The binder covers a patch on a VOC family protein from Bacteroidota, made up of one face of a helix, the loop that follows it and the nearby strands.

Target sequence: MTDSSTFIYSTVPVIATHNIEKSLSYYSEILGFSVDFKYGDPLTYAGVKSGNAEIYFTLDPDMAQLFQKEECNPEIFIWVVDAGHLFNIHAANGAEIIEPVSDRPWGARQYVVREINGYHLKFAQAL

Starting sequence of the 63-residue minibinder: QKVYSEEYPNGNIAYVFEDEDGEQEAVIVFDPKKEEARILEVGKPEKKAKARLDKNGKLIFLD

Here is the predicted structure of the unmutated complex.
């Protein structure tokens, strides 16, 4: 019988930010995530969620400044149920669109948002 | 080409343009408070334009 204690449970991206409260507001108001937790006084760590997807934020002004200025930004890949509809929602809410939604030859419908800390979020639906 | 629209709680309206195969070619997001449209076309830089609705609810570009 195989012991399941060695299974990796999950992964969560952690985003460096100048301002955790602004990141939480952006993710809830523009991207439709829910605030899950906050830590520290002043805040130094926090998380958002949407369904099973989680994203955390760490207060790291030096790293956050680096990604805001880079031409090549870190990318986080996010599977979603309906990329076309979610794209319309995010665009209507004022998200910065790097790549509008389109169908890719490898069988994904995807788009790319630059979020408030300069990271790229690729939202994709398997076709 | 098919076109449909959806209004959002913030008052913005998305006009979605699809080709014959059902792929989204473009989305225009109209903000009636600012009288401004964001034009998001596949393969092109985002454009902003002044716009308003006529009496029939049709989007009219002002330049």
């Amino acid at each position: 019988m195989t012991d399941s204690s060695t299974f990796i449970y999950s992964t969560v991206p952690v985003i460096a930010t100048h301002n955790i409260e602004k990141s939480l507001s952006y993710y809830s108001e523009i991207l439709g995530f829910s605030v899950d937790f906050k830590y520290g006084d002043p805040l130094t760590y926090a998380g958002v969620k949407s369904g099973n997807a989680e994203i955390y934020f760490t207060l790291d002004p030096d790293m956050a400044q680096l990604f805001q200025k880079e031409e090549c930004n870190p990318e986080i890949f996010i599977w979603v149920v309906d990329a076309g509809h979610l794209f319309n929602i995010h665009a209507a809410n004022g998200a910065e669109i790097i790549e509008p939604v389109s169908d890719r030859p490898w069988g994904a419908r995807q788009y790319v948002v630059r979020e408030i800390n300069g990271y790229h979020l690729k939202f994709a639906q398997a076709l | 080409q098919k076109v449909y629209s959806e209004e959002y709680p913030n008052g913005n309206i998305a006009y979605v343009f699809e080709d014959e195969d059902g792929e989204q070619e473009a989305v225009i997001v109209f903000d009636p408070k600012k009288e401004e449209a964001r034009i998001l076309e596949v393969g092109k830089p985002e454009k902003k334009a002044k716009a308003r609705l006529d009496k029939n609810g049709k989007l009219i570009f002002l330049d």

All structures and binding outcomes here are predictions from modelled complexes, not measurements. Each trial mutates the parent sequence, meaning the best binder so far, and is compared with it.

Should I prioritize Val16Asn/Val29Trp when choosing which binders to make?

Prediction: No; binding falls sharply. Val16, on strand 2, only grazes the target's Asn88, while Val29, on strand 3, rests against its Ala91 and Ala92. The variant cannot be placed reliably. Tryptophan may be too bulky, though either mutation could be responsible.

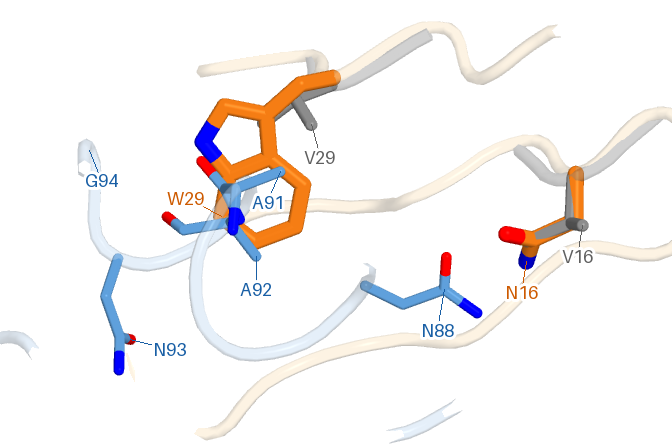
Val16Asn/Val29Trp overlaid on the parent pose near target Asn88, Ala91 and Ala92, with old side chains gray, new ones orange and target residues blue. In every panel, a dashed line is a polar contact in that particular model; the text goes by what most predictions agree on, which may be fewer bonds.

Does Val27Ile/Arg38His leave binding intact?

Prediction: No, it badly impairs binding. Val27, on strand 3, touches the target's Phe87, and Arg38, on strand 4, hydrogen-bonds to the target backbone at Ala91 and Ala95. No dependable complex emerges. Histidine may lack arginine's reach, or isoleucine may crowd the ring.

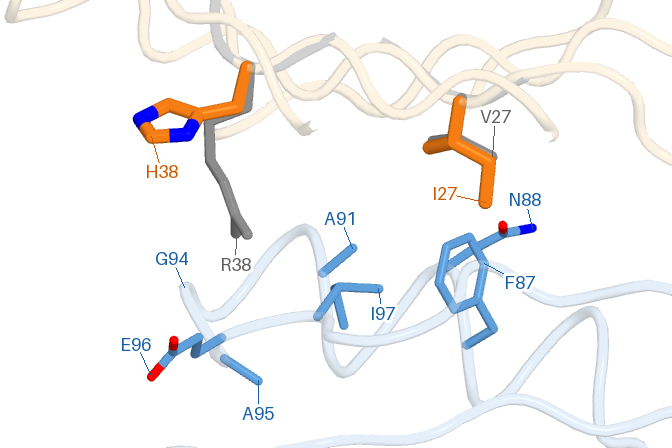
Val27Ile/Arg38His overlaid on the parent pose near target Phe87, Ala91 and Ala95.

Should Lys58Asn go into the affinity-maturation round?

Prediction: Optional; binding seems about the same. Neither lysine nor asparagine at this strand 6 position keeps contact with the target, which probably explains the indifference. The parent sequence retains lysine.

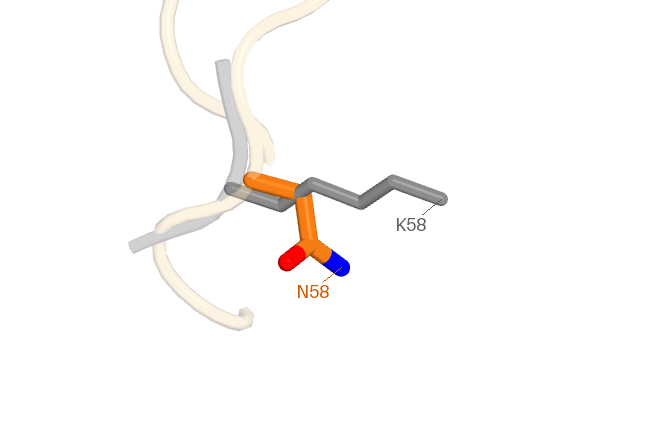
Lys58Asn, with no target residue close enough to draw.

Should I put Tyr4Leu/Glu41Arg high on my list of binders to make?

Prediction: No; binding drops steeply. Tyr4, on strand 1, brushes the target's Asn88, and Glu41, on strand 4, brushes its Pro100. Such light contacts do not explain why the variant finds no clear placement.

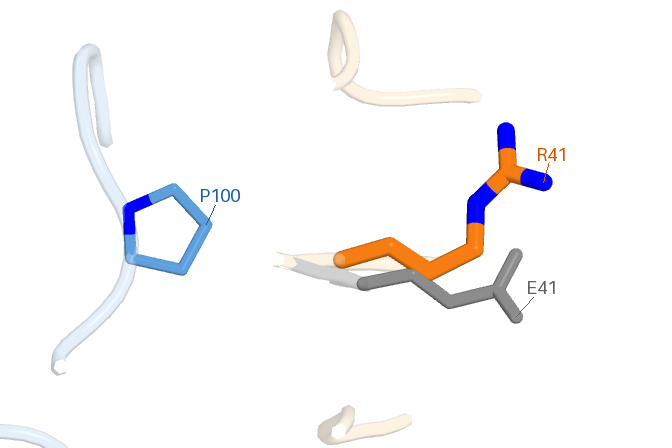
Glu41Arg beside target Pro100.

Does binding survive Glu23Tyr?

Prediction: No, it suffers greatly. Glu23 lies in a loop against the target's Asp103, despite their shared negative charge. Removing that repulsion might seem helpful, yet the modelled binding mode becomes uncertain. The ring may fit poorly here.

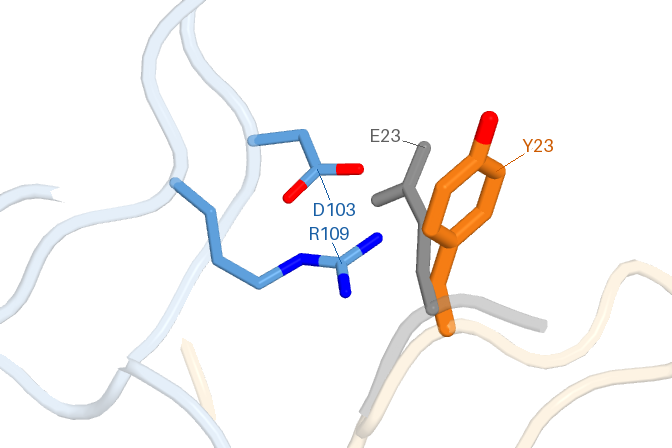
Glu23Tyr near target Asp103 and Arg109.

Does Tyr8Ser/Val29Ile belong in affinity maturation?

Prediction: No; it seems to undermine binding severely. Tyr8, on strand 1, covers the target's Ile89 and Ala92, with Val29 also meeting Ala92. The variant has no trustworthy pose. Serine gives up a broad nonpolar surface, a plausible cause, although the larger isoleucine may contribute.

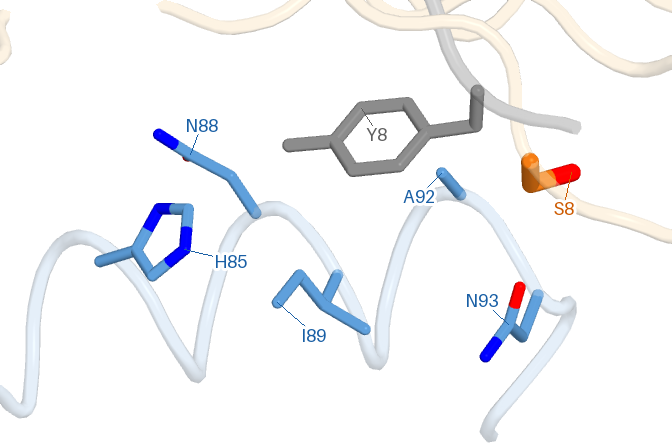
Tyr8Ser near target Ile89 and Ala92.

Should I prioritize Tyr8Phe/Gln24Ile?

Prediction: No; binding falls a long way, with no convincing complex. Phenylalanine keeps the ring at position 8 and drops the hydroxyl. Gln24, in a loop, lies against the target's Gly84 and Val101 and hydrogen-bonds to its Asn88, a bond isoleucine's side chain cannot make. This trial cannot separate the two effects.

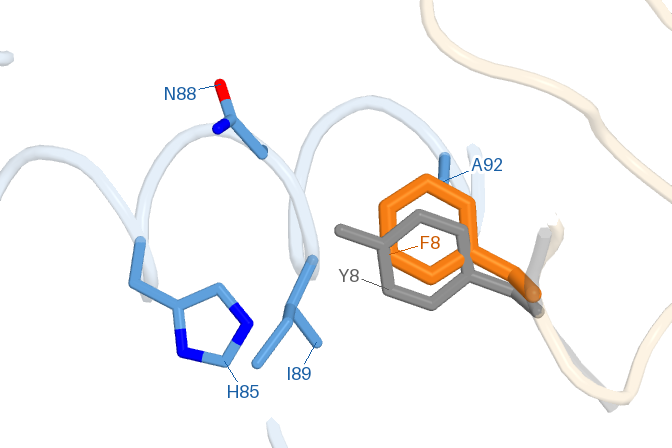
Tyr8Phe overlaid on the parent pose near target Asn88, Ile89 and Ala92.

Does Asn12Ala leave binding intact?

Prediction: No, it impairs binding heavily. Asn12, on strand 2, hydrogen-bonds to the backbone of the target's Ala92. Alanine has no amide to offer, and the binder's position becomes doubtful, suggesting that this bond helps anchor it.

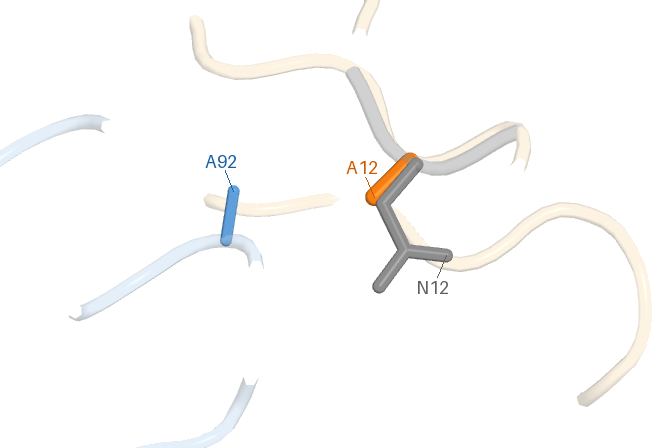
Asn12Ala beside target Ala92.

Should Glu41Tyr go into the affinity-maturation round?

Prediction: No; it seems to weaken binding greatly, leaving no reliable placement. Glu41's faint contact with the target's Pro100 offers little explanation. Both replacements tried here remove a negative charge, which might matter within the binder itself.

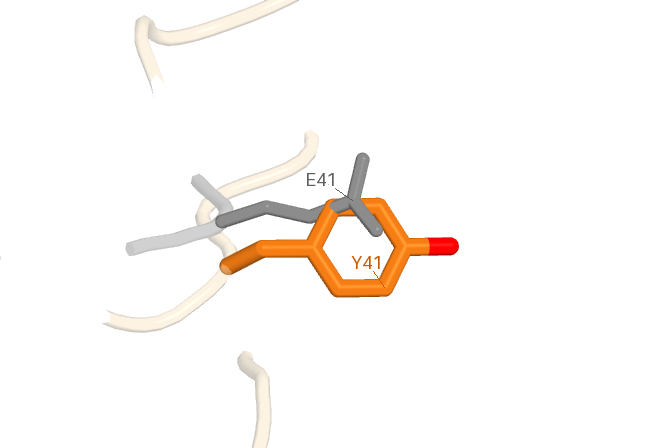
Glu41Tyr, with no target residue close enough to draw.

Is Asn12Tyr/Val29Tyr a priority to make?

Prediction: No; binding declines sharply. The parent's asparagine and valine both meet the target's Ala92, one by a backbone hydrogen bond and the other by packing. The variant settles nowhere with certainty, perhaps because it loses the amide or crowds two rings against the helix.

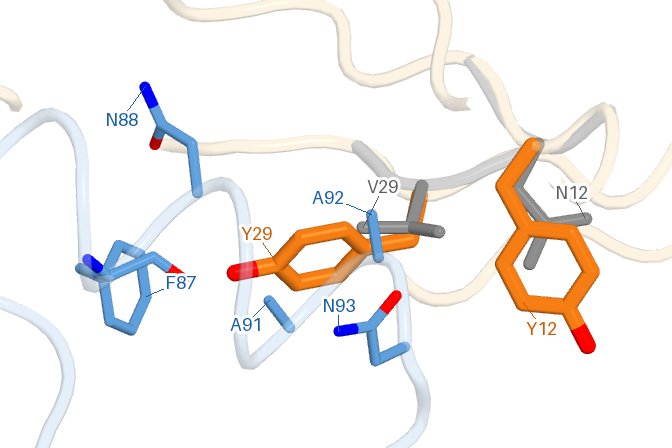
Asn12Tyr/Val29Tyr overlaid on the parent pose near target Ala91 and Ala92.

Is binding preserved with Asn10Pro/Val16Tyr?

Prediction: No, it is badly impaired, and no credible pose results. Asn10, in a loop, also hydrogen-bonds to the target's Ala92 backbone. Proline cannot donate such a bond and restricts the loop, while tyrosine adds bulk where Val16 skims the target's Asn88. Either could be costly.

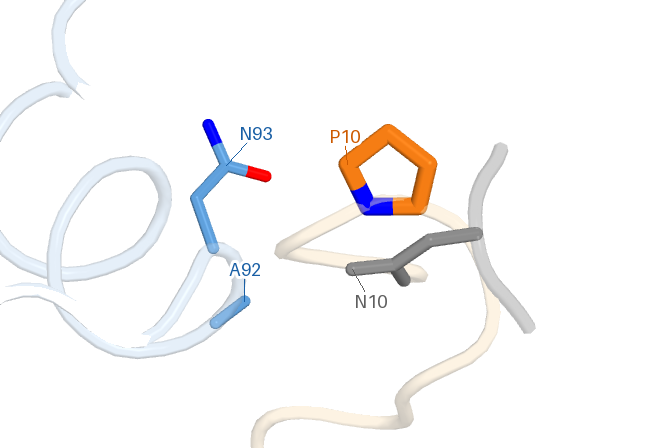
Asn10Pro overlaid on the parent pose near target Ala92 and Asn93.

Should Tyr8Phe/Asp31Asn enter affinity maturation?

Prediction: Yes; it seems to boost binding. Phe8 keeps tyrosine's packing against the target's Ile89 and Ala92 and adds Asn88, suggesting that this helix face suits a nonpolar ring. Position 31, on strand 3, has no lasting target contact before or after, but the gain cannot be assigned to either mutation alone. In hindsight, Gln24Ile looks the likelier cause of the earlier loss with Tyr8Phe. Both new mutations join the parent sequence.

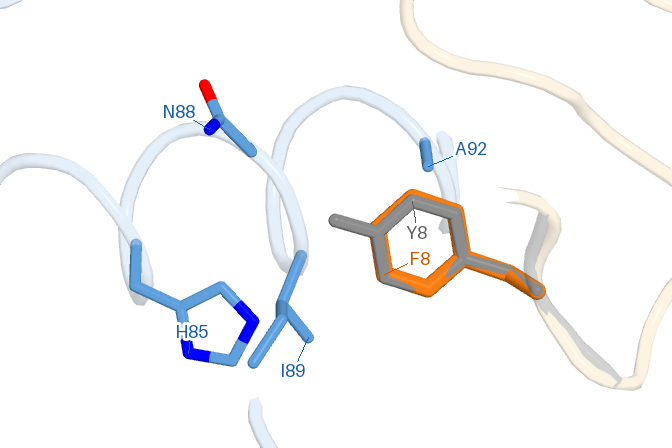
Tyr8Phe near target Asn88, Ile89 and Ala92.

Should I prioritize Val29Glu/Leu40Met?

Prediction: No; binding falls steeply and the pose is unresolved. Glutamate brings charge to where Val29 meets the target's Ala91 and Ala92. Methionine is more flexible than Leu40, which packs from strand 4 against the target's Phe87 and Ile97. Burying a charge is the more obvious liability, though it is not tested alone.

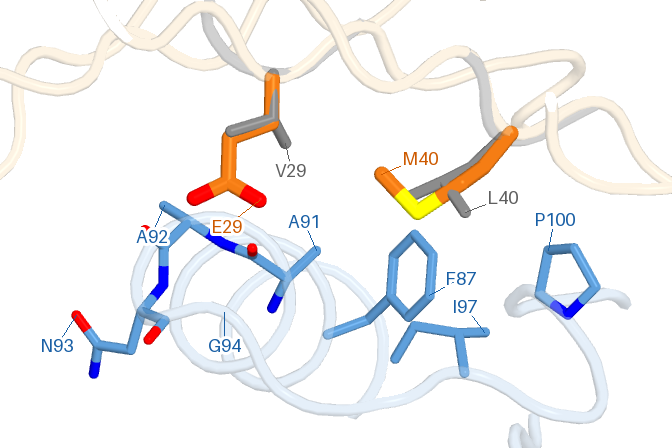
Val29Glu/Leu40Met overlaid on the parent pose near target Phe87, Ala91, Ala92 and Ile97.

Does Arg38Pro leave binding intact?

Prediction: No, it does severe damage, with no well-defined complex. Proline cannot reproduce arginine's hydrogen bonds to the target backbone at Ala91 and Ala95, and it may also distort strand 4. As with histidine, the long hydrogen-bond donor is gone.

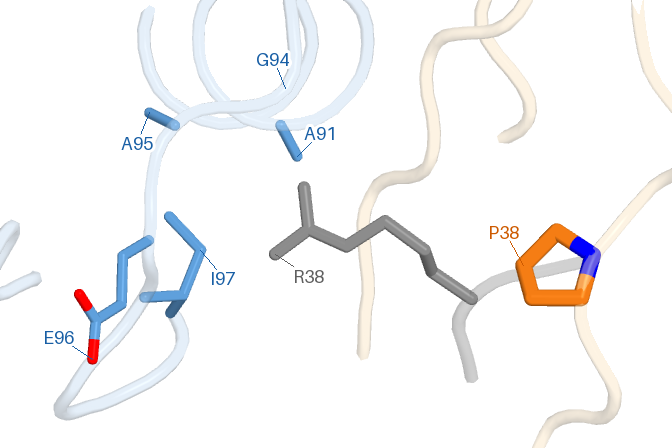
Arg38Pro overlaid on the parent pose near target Ala91 and Ala95.

Is Glu23His/Val29Tyr one for the affinity-maturation round?

Prediction: No; it seems to undermine binding drastically. Rings replace both the glutamate beside the target's Asp103 and the valine on its Ala91 and Ala92, and placement becomes unreliable. Both positions have featured in earlier losses, so the cause stays open.

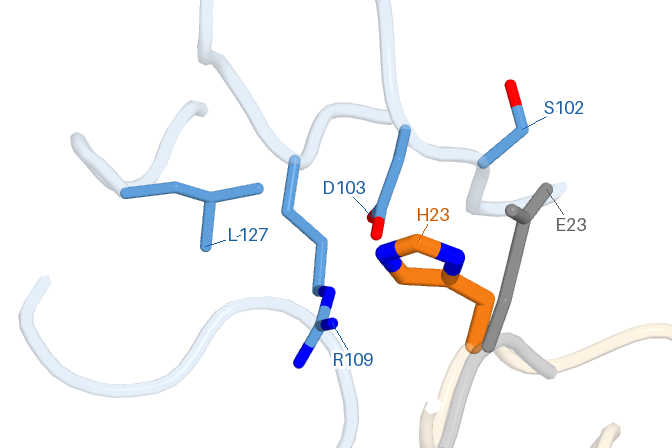
Glu23His overlaid on the parent pose near target Ser102, Asp103 and Arg109.

Should I prioritize Leu40Phe when choosing which binders to make?

Prediction: Yes; binding rises substantially. Phe40 retains leucine's contacts with the target's Phe87 and Ile97 and extends to Ala91 and Pro100. The broad, rigid ring appears to fill this hydrophobic patch more completely. Elsewhere, the backbones of binder Asp21 and Gly22 gain hydrogen bonds to the target's Arg109. The parent sequence now carries Phe40.

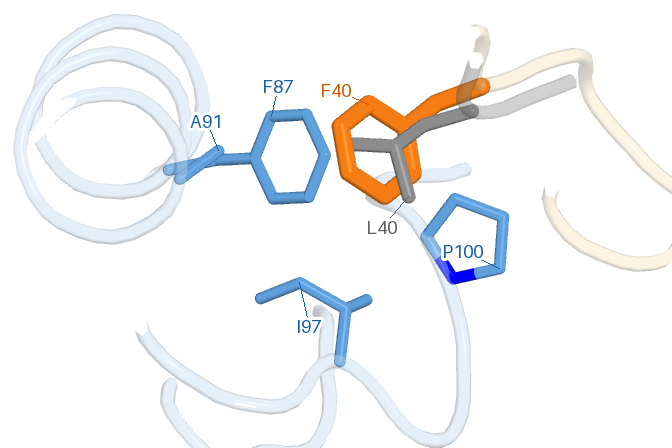
Leu40Phe among target Phe87, Ala91, Ile97 and Pro100.

Does binding hold up with Asn12Asp?

Prediction: No, it is greatly impaired and the pose becomes uncertain. Aspartate matches asparagine's size but cannot donate a hydrogen bond to the backbone carbonyl of the target's Ala92. Together with the alanine and tyrosine variants, this suggests that the amide itself matters.

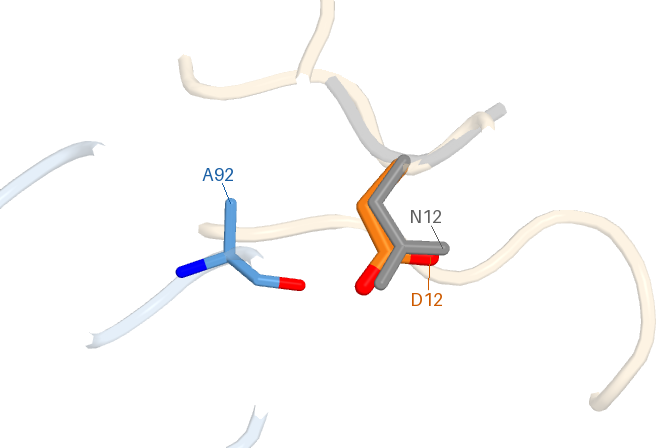
Asn12Asp overlaid on the parent pose beside target Ala92.

Should Val42Thr/Glu46Asp go into affinity maturation?

Prediction: No; it seems to weaken binding. Both positions lie in a loop. Val42 packs against the target's Ser102, whereas the more polar threonine only skims Val101 and Ser102. The shorter Asp46 loses glutamate's light touch on the target's Ile97, and binder Arg38 loses its bond to the target's Ala91 backbone. The interface appears to loosen, through either mutation or both.

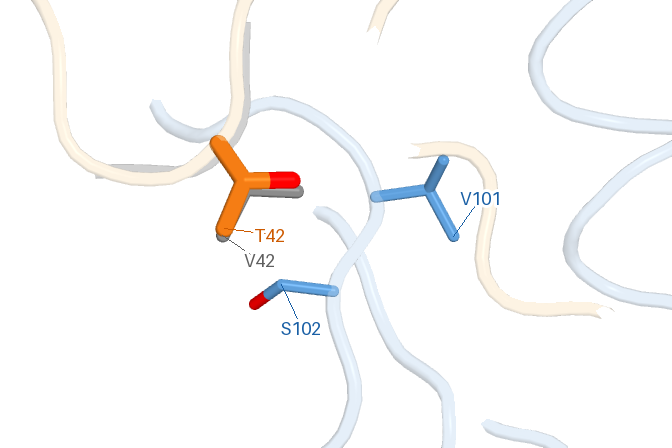
Val42Thr near target Val101 and Ser102.

Does Glu6Arg/Phe40Thr deserve priority?

Prediction: No; binding falls sharply, with no dependable placement. Glu6, on strand 1, hydrogen-bonds to the target's His85, and arginine reverses its charge. Threonine is small and polar where Phe40 spans the target's Phe87, Ala91, Ile97 and Pro100. Either change could account for the loss.

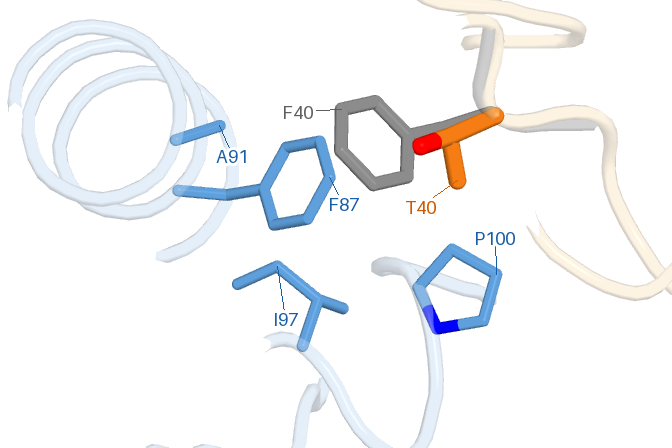
Phe40Thr overlaid on the parent pose among target Phe87, Ala91, Ile97 and Pro100.

The best design overall carries Tyr8Phe/Asp31Asn/Leu40Phe. It is predicted to bind far better than the starting design, with a confidently modelled interface.

Final sequence: QKVYSEEFPNGNIAYVFEDEDGEQEAVIVFNPKKEEARIFEVGKPEKKAKARLDKNGKLIFLD

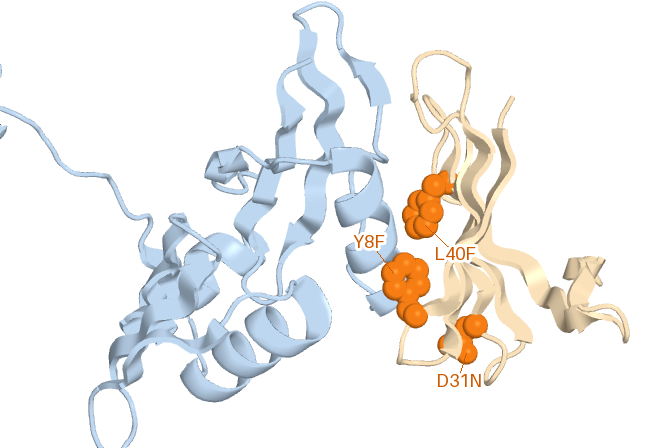
The final complex, with the target pale blue, the binder pale orange and the side chains that differ from the start as orange spheres.

For this target, the predictions favor close nonpolar packing supported by specific hydrogen bonds. The clearest preference is phenylalanine at binder position 40, over the target's Phe87, Ala91, Ile97 and Pro100. They also favor a ring at position 8, against the target's Asn88, Ile89 and Ala92, and compact valines at 27, 29 and 42, though these positions are only ever changed alongside others.

Among polar contacts, the predictions favor keeping binder Asn12 and Arg38 as donors to the target backbone at the end of the helix. With less direct evidence, they support Asn10 there too, Glu6 facing the target's His85, and Gln24 facing its Asn88. In the best model, the binder's loop at 21 to 23 also engages the target's Arg109 and Asp103.

The predictions argue against removing those donors, adding bulk or charge at position 29, or shrinking the rings. They also discourage replacing binder Glu23 or Glu41 merely because one sits near a like charge and the other makes little contact.